A minibinder interface with a Cyanovirin-N domain-containing protein

The target is a Cyanovirin-N domain-containing protein from Cladorrhinum samala, possibly represented here by a single domain. Its site combines a patch of strands with neighboring loops, a short helical segment and the largely hydrophobic N-terminal region.

Target sequence: MKFTLATITLGLAALPEFASAAGNFLASCKDIYWINPNFLVATCKKKDGTWMKTRQDMNLCIGLIGDWILYAEDEGHAFYDLPWGVGGAELEGAVITTYGDLDRSSMSKLDLNTMVENRDGYMWCMGHRSAPYSGK

Starting 64-residue minibinder: SSEEDMKEALEIIFKEIKEIEASGALGDPDNPQVIQANQLIENAIQYAKKHGMDDVVEVLKSLQ

Predicted structure:
Amino acid sequence: MKFTLATITLGLAALPEFASAAGNFLASCKDIYWINPNFLVATCKKKDGTWMKTRQDMNLCIGLIGDWILYAEDEGHAFYDLPWGVGGAELEGAVITTYGDLDRSSMSKLDLNTMVENRDGYMWCMGHRSAPYSGK
Amino acid sequence: SSEEDMKEALEIIFKEIKEIEASGALGDPDNPQVIQANQLIENAIQYAKKHGMDDVVEVLKSLQ
Repeated sequence: MKFTLATITLGLAALPEFASAAGNFLASCKDIYWINPNFLVATCKKKDGTWMKTRQDMNLCIGLIGDWILYAEDEGHAFYDLPWGVGGAELEGAVITTYGDLDRSSMSKLDLNTMVENRDGYMWCMGHRSAPYSGK
Repeated sequence: SSEEDMKEALEIIFKEIKEIEASGALGDPDNPQVIQANQLIENAIQYAKKHGMDDVVEVLKSLQ
């Protein structure tokens, strides 16, 4: 990544570091799928080596700008506002996609592996823990 | 409006870049916050192109 606004000048106030390692659930979760409009489901490995199926409400972790720009945001509630006319969100691998129009020529993507972490079988994002899930 | 939405996107992008700088992760392409910021920039580029905001597209590309 280039940072052309890197006129470095600003050596400034170094605040407490909040660069938490908030991701990488693909390393220890499998069978990942999406239930529209807002649920991420996966089967994640617990510390004891057993697997737990779990479901996360992604409204807690993703925001929406305009009708279709997704981004990571605590309590962003993106999926309450996503327009129904474009079919909702789609998951491929760990990447969620939304479309800005019906012909799918405009799209927004967010890689959930940058923001979802497995902790002892639960998916966490933005400090929110998923719940055990037994459905399909 | 599309202009208000783009202004909001730009504000969030610059905020995320400032957080990356403050955390010392600037220039680390594997850092999740850096990846997230690039994804938001790409999403915003798609939005700007759809709405004919060519100058904004160039500004956004310059942040990559």

All structures and binding outcomes described here come from computation, not experiment.

The binder has three helices. The first rests on target Ile65, Gly66 and Tyr71, the second runs from target Thr114 across the strands to Trp68 and Asp101, and the third lies near the target's N-terminus. Below, edited residues belong to the binder and their contact partners to the target. Each trial is compared with the running best, and its edits are discarded unless stated otherwise.

Trial 1, p.Pro32Asn, replaces a proline that rests against Thr114 at the start of the second helix. The edit is predicted to strengthen binding and is carried forward. In a shifted pose, Asn32 touches Ala21 and Thr114 and hydrogen-bonds to both backbones, probably helping because its amide offers donors that proline lacks.

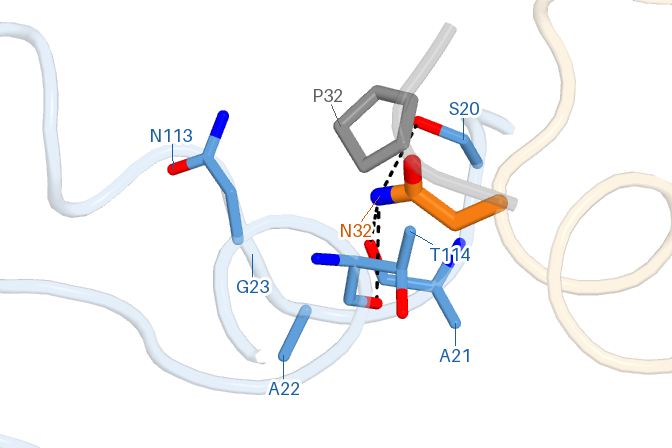
The p.Pro32Asn edit near target Ala21, Asn113 and Thr114, with the old side chain gray, the new one orange and target residues blue. Here and below, any dashes link polar atoms that lie close in one sampled model; the discussion ignores those that don't recur across predictions.

Trial 2, p.Leu63Ile, alters a third-helix leucine that grazes Phe3 and Thr4. It is predicted to be neutral. Ile63 has no lasting contact, while binder Tyr47 reaches target Gly66 as the pose moves, perhaps offsetting a small loss.

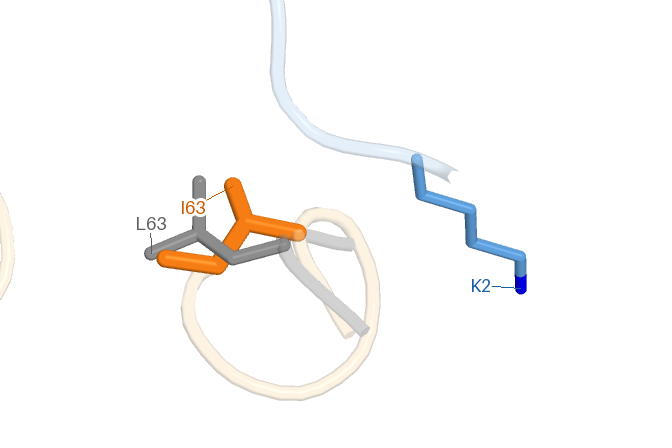
The p.Leu63Ile edit near target Lys2, with the old binder overlaid on the new pose.

Trial 3, p.Ala25Thr + p.Ser62Asp + p.Leu63Ser, changes a loop alanine brushing Phe18 and two third-helix residues at the fringe of Lys2, Phe3 and Thr4. The variant is a poorer predicted binder. The pose shifts, and of the three only Asp62 still grazes the target, at Lys2. Several small losses may add up.

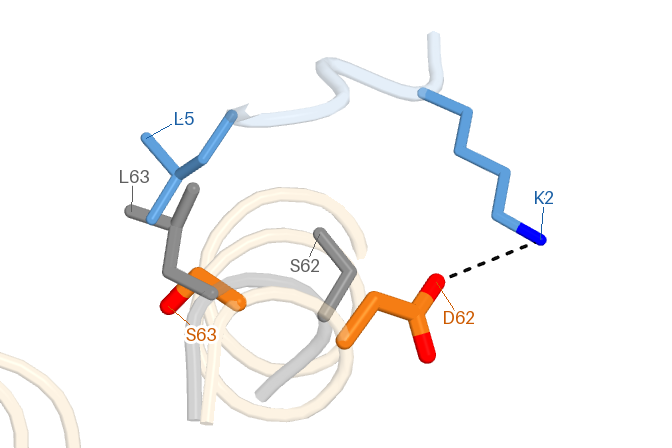
The p.Leu63Ser and p.Ser62Asp edits near target Lys2 and Leu5, with the binders superposed.

Trial 4, p.Ile17Val + p.Gly27Lys, involves a first-helix isoleucine lying against Phe3 and a loop glycine skimming Leu5. The pair is computed to be unfavorable. Neither new residue holds a contact in the altered pose, although the effects of shortening one side chain and losing a flexible glycine cannot be separated.

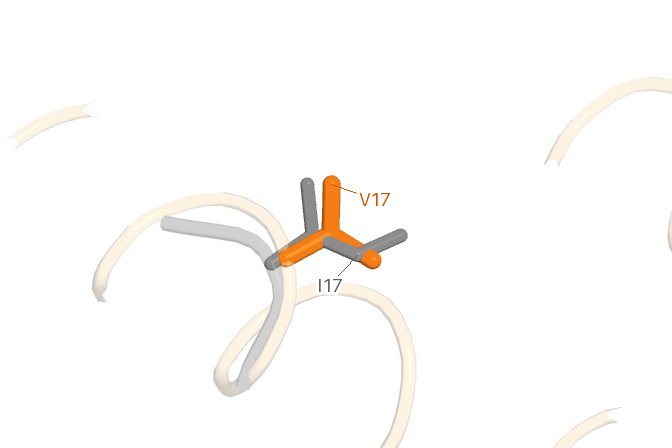
The p.Ile17Val edit, with the binders superposed.

Trial 5 is p.Gln33Lys + p.Asn43Phe, both in the second helix. Gln33 only brushes Ala21, whereas Asn43 hydrogen-bonds to Ser108 and the backbones of Leu70 and Lys109. The edits are predicted to weaken binding greatly, and no reliable complex emerges. A bulky ring unable to satisfy those polar groups is the likelier cause, though it is not tested alone.

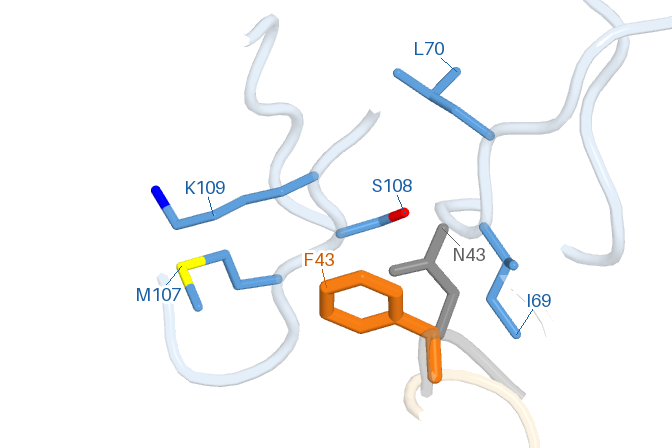
The p.Asn43Phe edit among target Leu70, Ser108 and Lys109.

In trial 6, p.Ile12Val + p.Lys50Asn, the first-helix isoleucine covers Ile65 and Tyr71, and the second-helix lysine forms a salt bridge with Asp101 and a hydrogen bond to the Gly100 backbone. Predicted binding is essentially unchanged. Val12 retains only Tyr71, while Asn50 meets Trp68 and hydrogen-bonds to Asp101 and Ser106, plausibly compensating for the salt bridge.

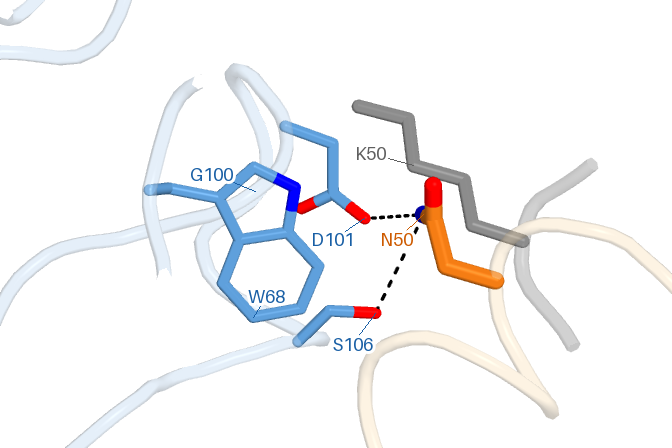
The p.Lys50Asn edit beside target Trp68, Asp101 and Ser106.

Trial 7, p.Ile35Ser + p.Lys50Ile, changes that same lysine and a second-helix isoleucine resting on Thr114. The combination is predicted to be strongly deleterious. Ser35 still touches Thr114, but binder Gln36 loses its hydrogen bond to that side chain, and Ile50 contacts only Trp68. Unlike asparagine, isoleucine offers Asp101 no polar partner, which may explain part of the decline.

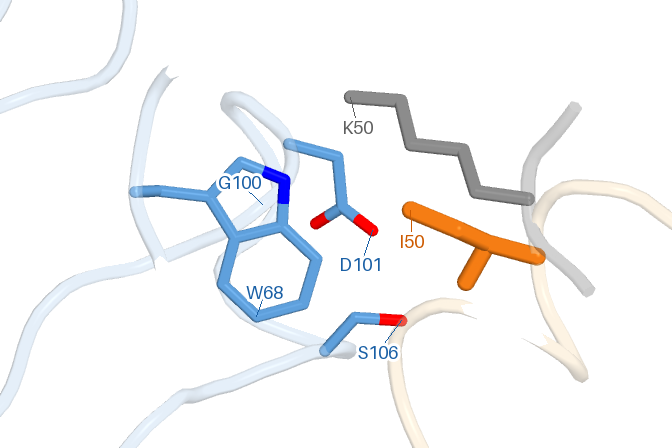
The p.Lys50Ile edit beside target Trp68, Gly100 and Asp101.

In trial 8, p.Ile17Met + p.Gly24Asp + p.Ser62Asn, Ile17 lies against Phe3, the loop glycine has no stable partner, and Ser62 grazes Lys2 and Phe3. The set is computed to be neutral. None of the replacements holds a contact, while binder Tyr47 gains target Gly66, suggesting that the packing at position 17 is dispensable.

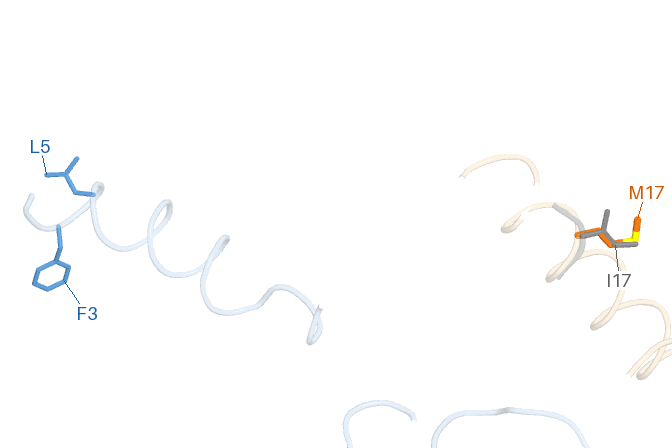
The p.Ile17Met edit near target Phe3 and Leu5.

Trial 9, p.Ile41Pro, changes a residue midway along the second helix that has no persistent target contact. The result is a far poorer predicted binder, with no dependable placement on the target. Proline lacks a backbone hydrogen-bond donor and probably disrupts the helix bearing most of the interface.

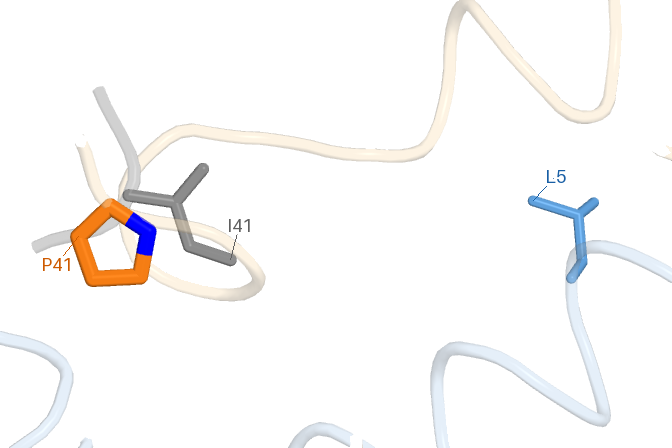
The p.Ile41Pro edit near target Leu5.

Trial 10, p.Leu26Phe + p.Ser62Ala + p.Leu63Val, replaces a loop leucine nestled against Phe3 and Ile8, together with the two residues skimming the target's N-terminus. It is computed to be highly unfavorable. In the rearranged complex, Phe26 sits on Leu5, Val63 brushes it, and Ala62 has no partner. The ring may fit the leucine's place poorly, but the other edits could contribute.

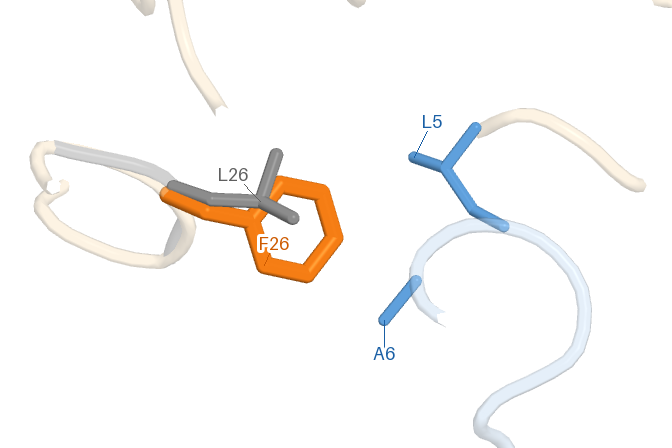
The p.Leu26Phe edit near target Leu5 and Ala6, with the binders superposed.

Trial 11, p.Asn38Trp, enlarges a second-helix residue in marginal contact with Leu5. Predicted binding stays about level. Trp38 settles against Met1 as the pose adjusts, and packing against a presumably mobile terminus may be worth little.

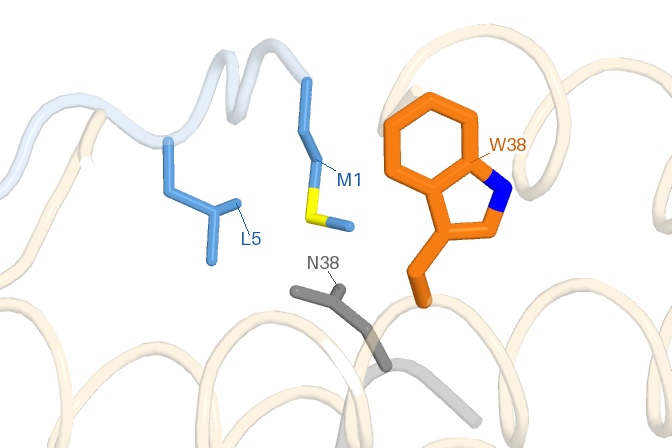
The p.Asn38Trp edit near target Met1 and Leu5.

Trial 12, p.Glu21Ala + p.Ser62Thr, pairs a first-helix glutamate lacking stable contacts with the serine near Lys2 and Phe3. The edits are predicted to be neutral. Although the pose moves, neither new residue engages the target, consistent with peripheral roles.

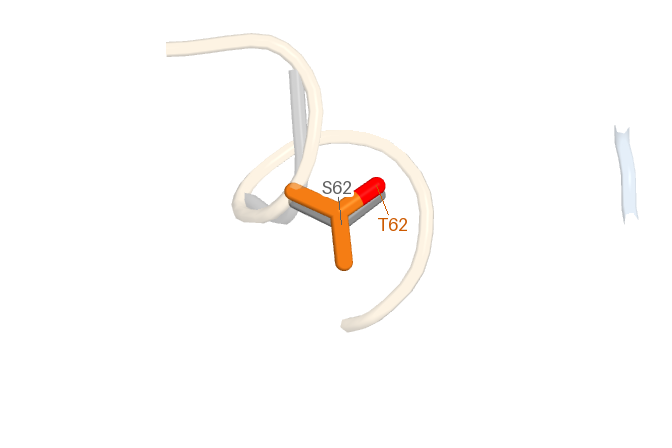
The p.Ser62Thr edit, with the binders superposed.

Trial 13, p.Ile35Met, returns to the isoleucine on Thr114. This edit is predicted to weaken binding. Met35 keeps the contact, but the pose shifts and binder Gln36 again loses its bond to the Thr114 side chain, so the cost may be indirect.

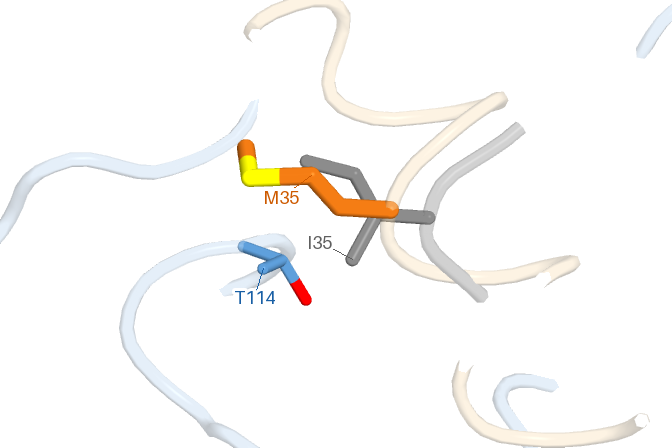
The p.Ile35Met edit beside target Thr114.

Trial 14, p.Gln36Asp, changes that glutamine, which hydrogen-bonds to both the backbone and side chain of Thr114. The edit is predicted to be severely deleterious, leaving no trustworthy pose. Aspartate is shorter, charged and unable to donate a side-chain hydrogen bond, so it probably cannot reproduce this anchor.

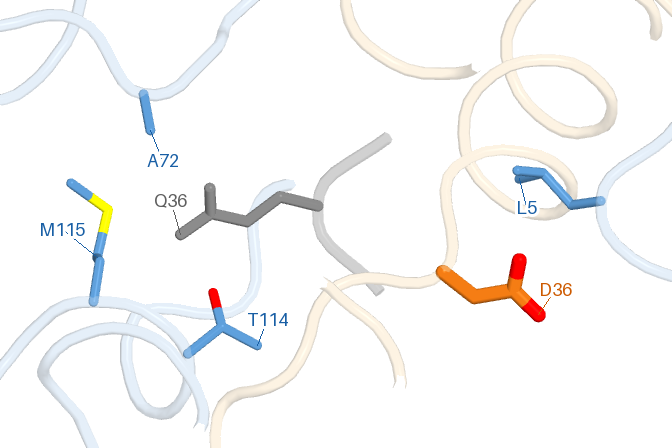
The p.Gln36Asp edit, overlaid on the earlier pose, near target Ala72, Thr114 and Met115.

Trial 15, p.Glu8Lys + p.Asn43Asp, alters a first-helix glutamate lying on Ile65 and the asparagine bonded to Leu70, Ser108 and Lys109. The variant is a better predicted binder and becomes the running best. Lys8 stays on Ile65, while Asp43 gives up the backbone bonds, keeps the Ser108 bond and touches Ile69. As the pose shifts, binder Asn32 bonds to target Asn24 and binder Gln46 to the target Met107 backbone, though binder Gln39 loses packing against Leu110 and Asp111. The new bonds may explain the gain, which cannot be assigned to either edit.

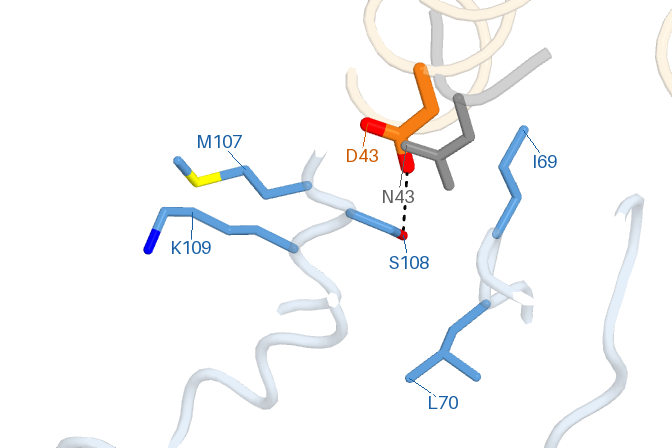
The p.Asn43Asp edit among target Ile69, Ser108 and Lys109.

Trial 16, p.Glu4Asp, shortens a first-helix residue with no regular target partner. It is computed to be neutral. Asp4 likewise makes no contact and preserves the charge, which fits the lack of effect.

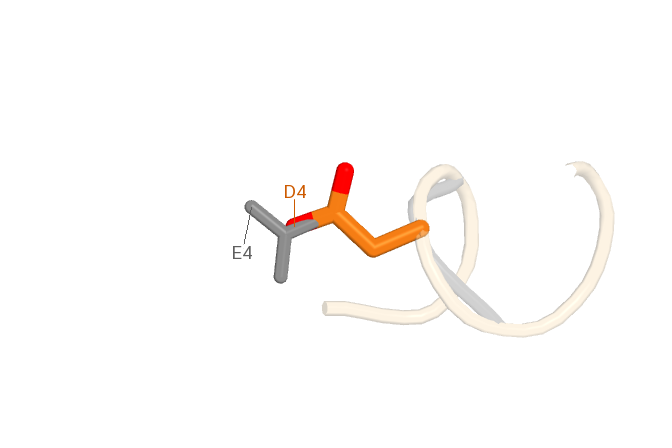
The p.Glu4Asp edit, with the binders superposed.

In trial 17, p.Glu4Asp + p.Ile35Lys + p.Val59Leu, only Ile35 has a stable contact, with Thr114, and Val59 lies in the third helix. The set is predicted to be beneficial, and all three edits are kept. Lys35 still leans on Thr114, presumably through its aliphatic stem. Binder Gln39 trades its backbone bond with target Asp111 for bonds to the Leu70 and Lys109 backbones, which may underlie the gain. Since p.Glu4Asp alone is neutral, the other edits are likelier contributors.

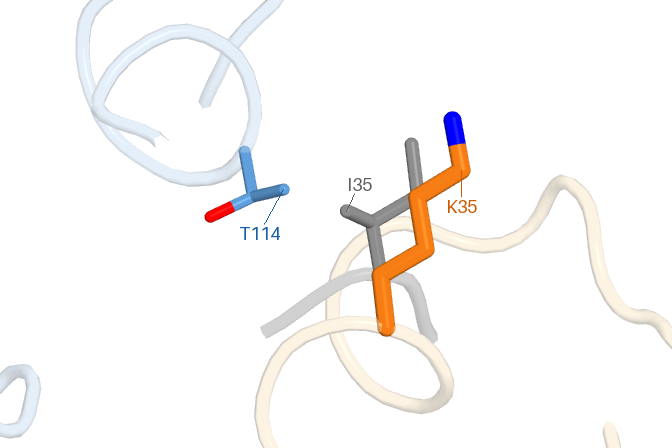
The p.Ile35Lys edit beside target Thr114.

Trial 18, p.Ser23Ala + p.Ala37Leu, changes first- and second-helix residues that brush Pro16 and Met1, respectively. The pair is computed to be unfavorable. Ala23 grazes Phe18, and Leu37 has no lasting partner. The cost probably arises elsewhere, as binder Lys8 loses a hydrogen bond to Tyr71, binder Asn38 its contact with Met1, and binder Gln39 its bond to Leu70.

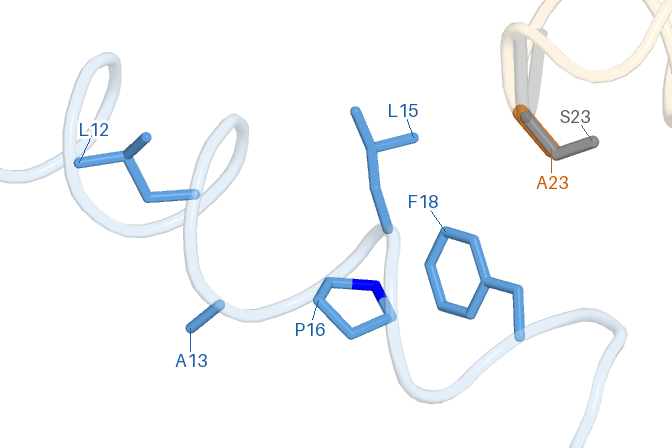
The p.Ser23Ala edit near target Leu15, Pro16 and Phe18.

Trial 19, p.Ala25Thr + p.Gln33Met + p.His51Phe, changes one loop and two second-helix residues, none now in stable contact. The variant is a poorer predicted binder. Phe51 skims Trp68, and binder Gln39 and Lys50 gain bonds to target Asp111 and Ser106. However, the shifted pose removes the packing of binder Ile17 and Leu26 against Phe3, and of binder Gln36 against Thr114, which apparently matters more.

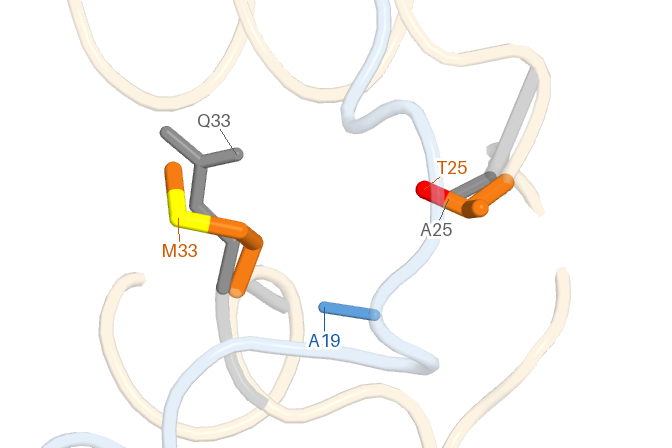
The p.Gln33Met and p.Ala25Thr edits near target Ala19.

The overall best design comes from trial 17 and carries p.Glu4Asp + p.Glu8Lys + p.Pro32Asn + p.Ile35Lys + p.Asn43Asp + p.Val59Leu. It is a far better predicted binder than the starting design, with a confidently modelled interface.

Final sequence: SSEDDMKKALEIIFKEIKEIEASGALGDPDNNQVKQANQLIEDAIQYAKKHGMDDVVELLKSLQ

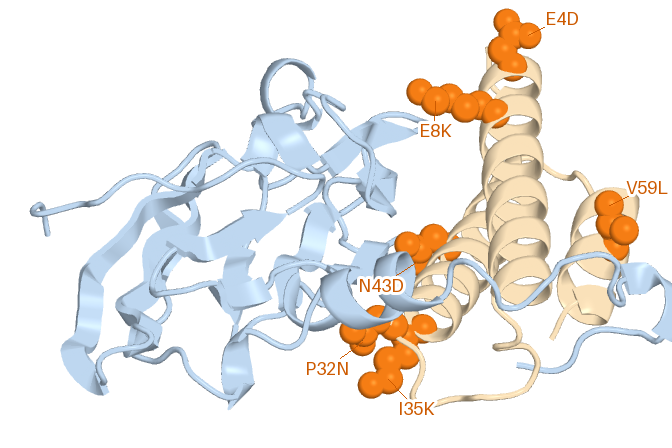
The final complex, with the target pale blue, the binder pale orange and side chains that differ from the start as orange spheres.

The predictions favor an intact second helix presenting polar side chains to the target. On the binder, this means amides at 32, 36 and 39, facing target Asn24, Thr114 and the Leu70 and Lys109 backbones, respectively. Position 43 suits a small polar residue beside target Ser108, and position 50 suits lysine or asparagine beside target Asp101. Position 35 accommodates lysine or isoleucine, whereas methionine fares worse than isoleucine. Hydrophobic support comes from binder Ile12 and Leu40 on target Tyr71, binder Tyr47 on target Trp68 and Ile69, and binder Leu26 on target Phe3. The predictions argue most directly against proline at 41 and aspartate at 36, and, less certainly because other edits accompany them, against phenylalanine at 26 or 43, serine at 35 and isoleucine at 50.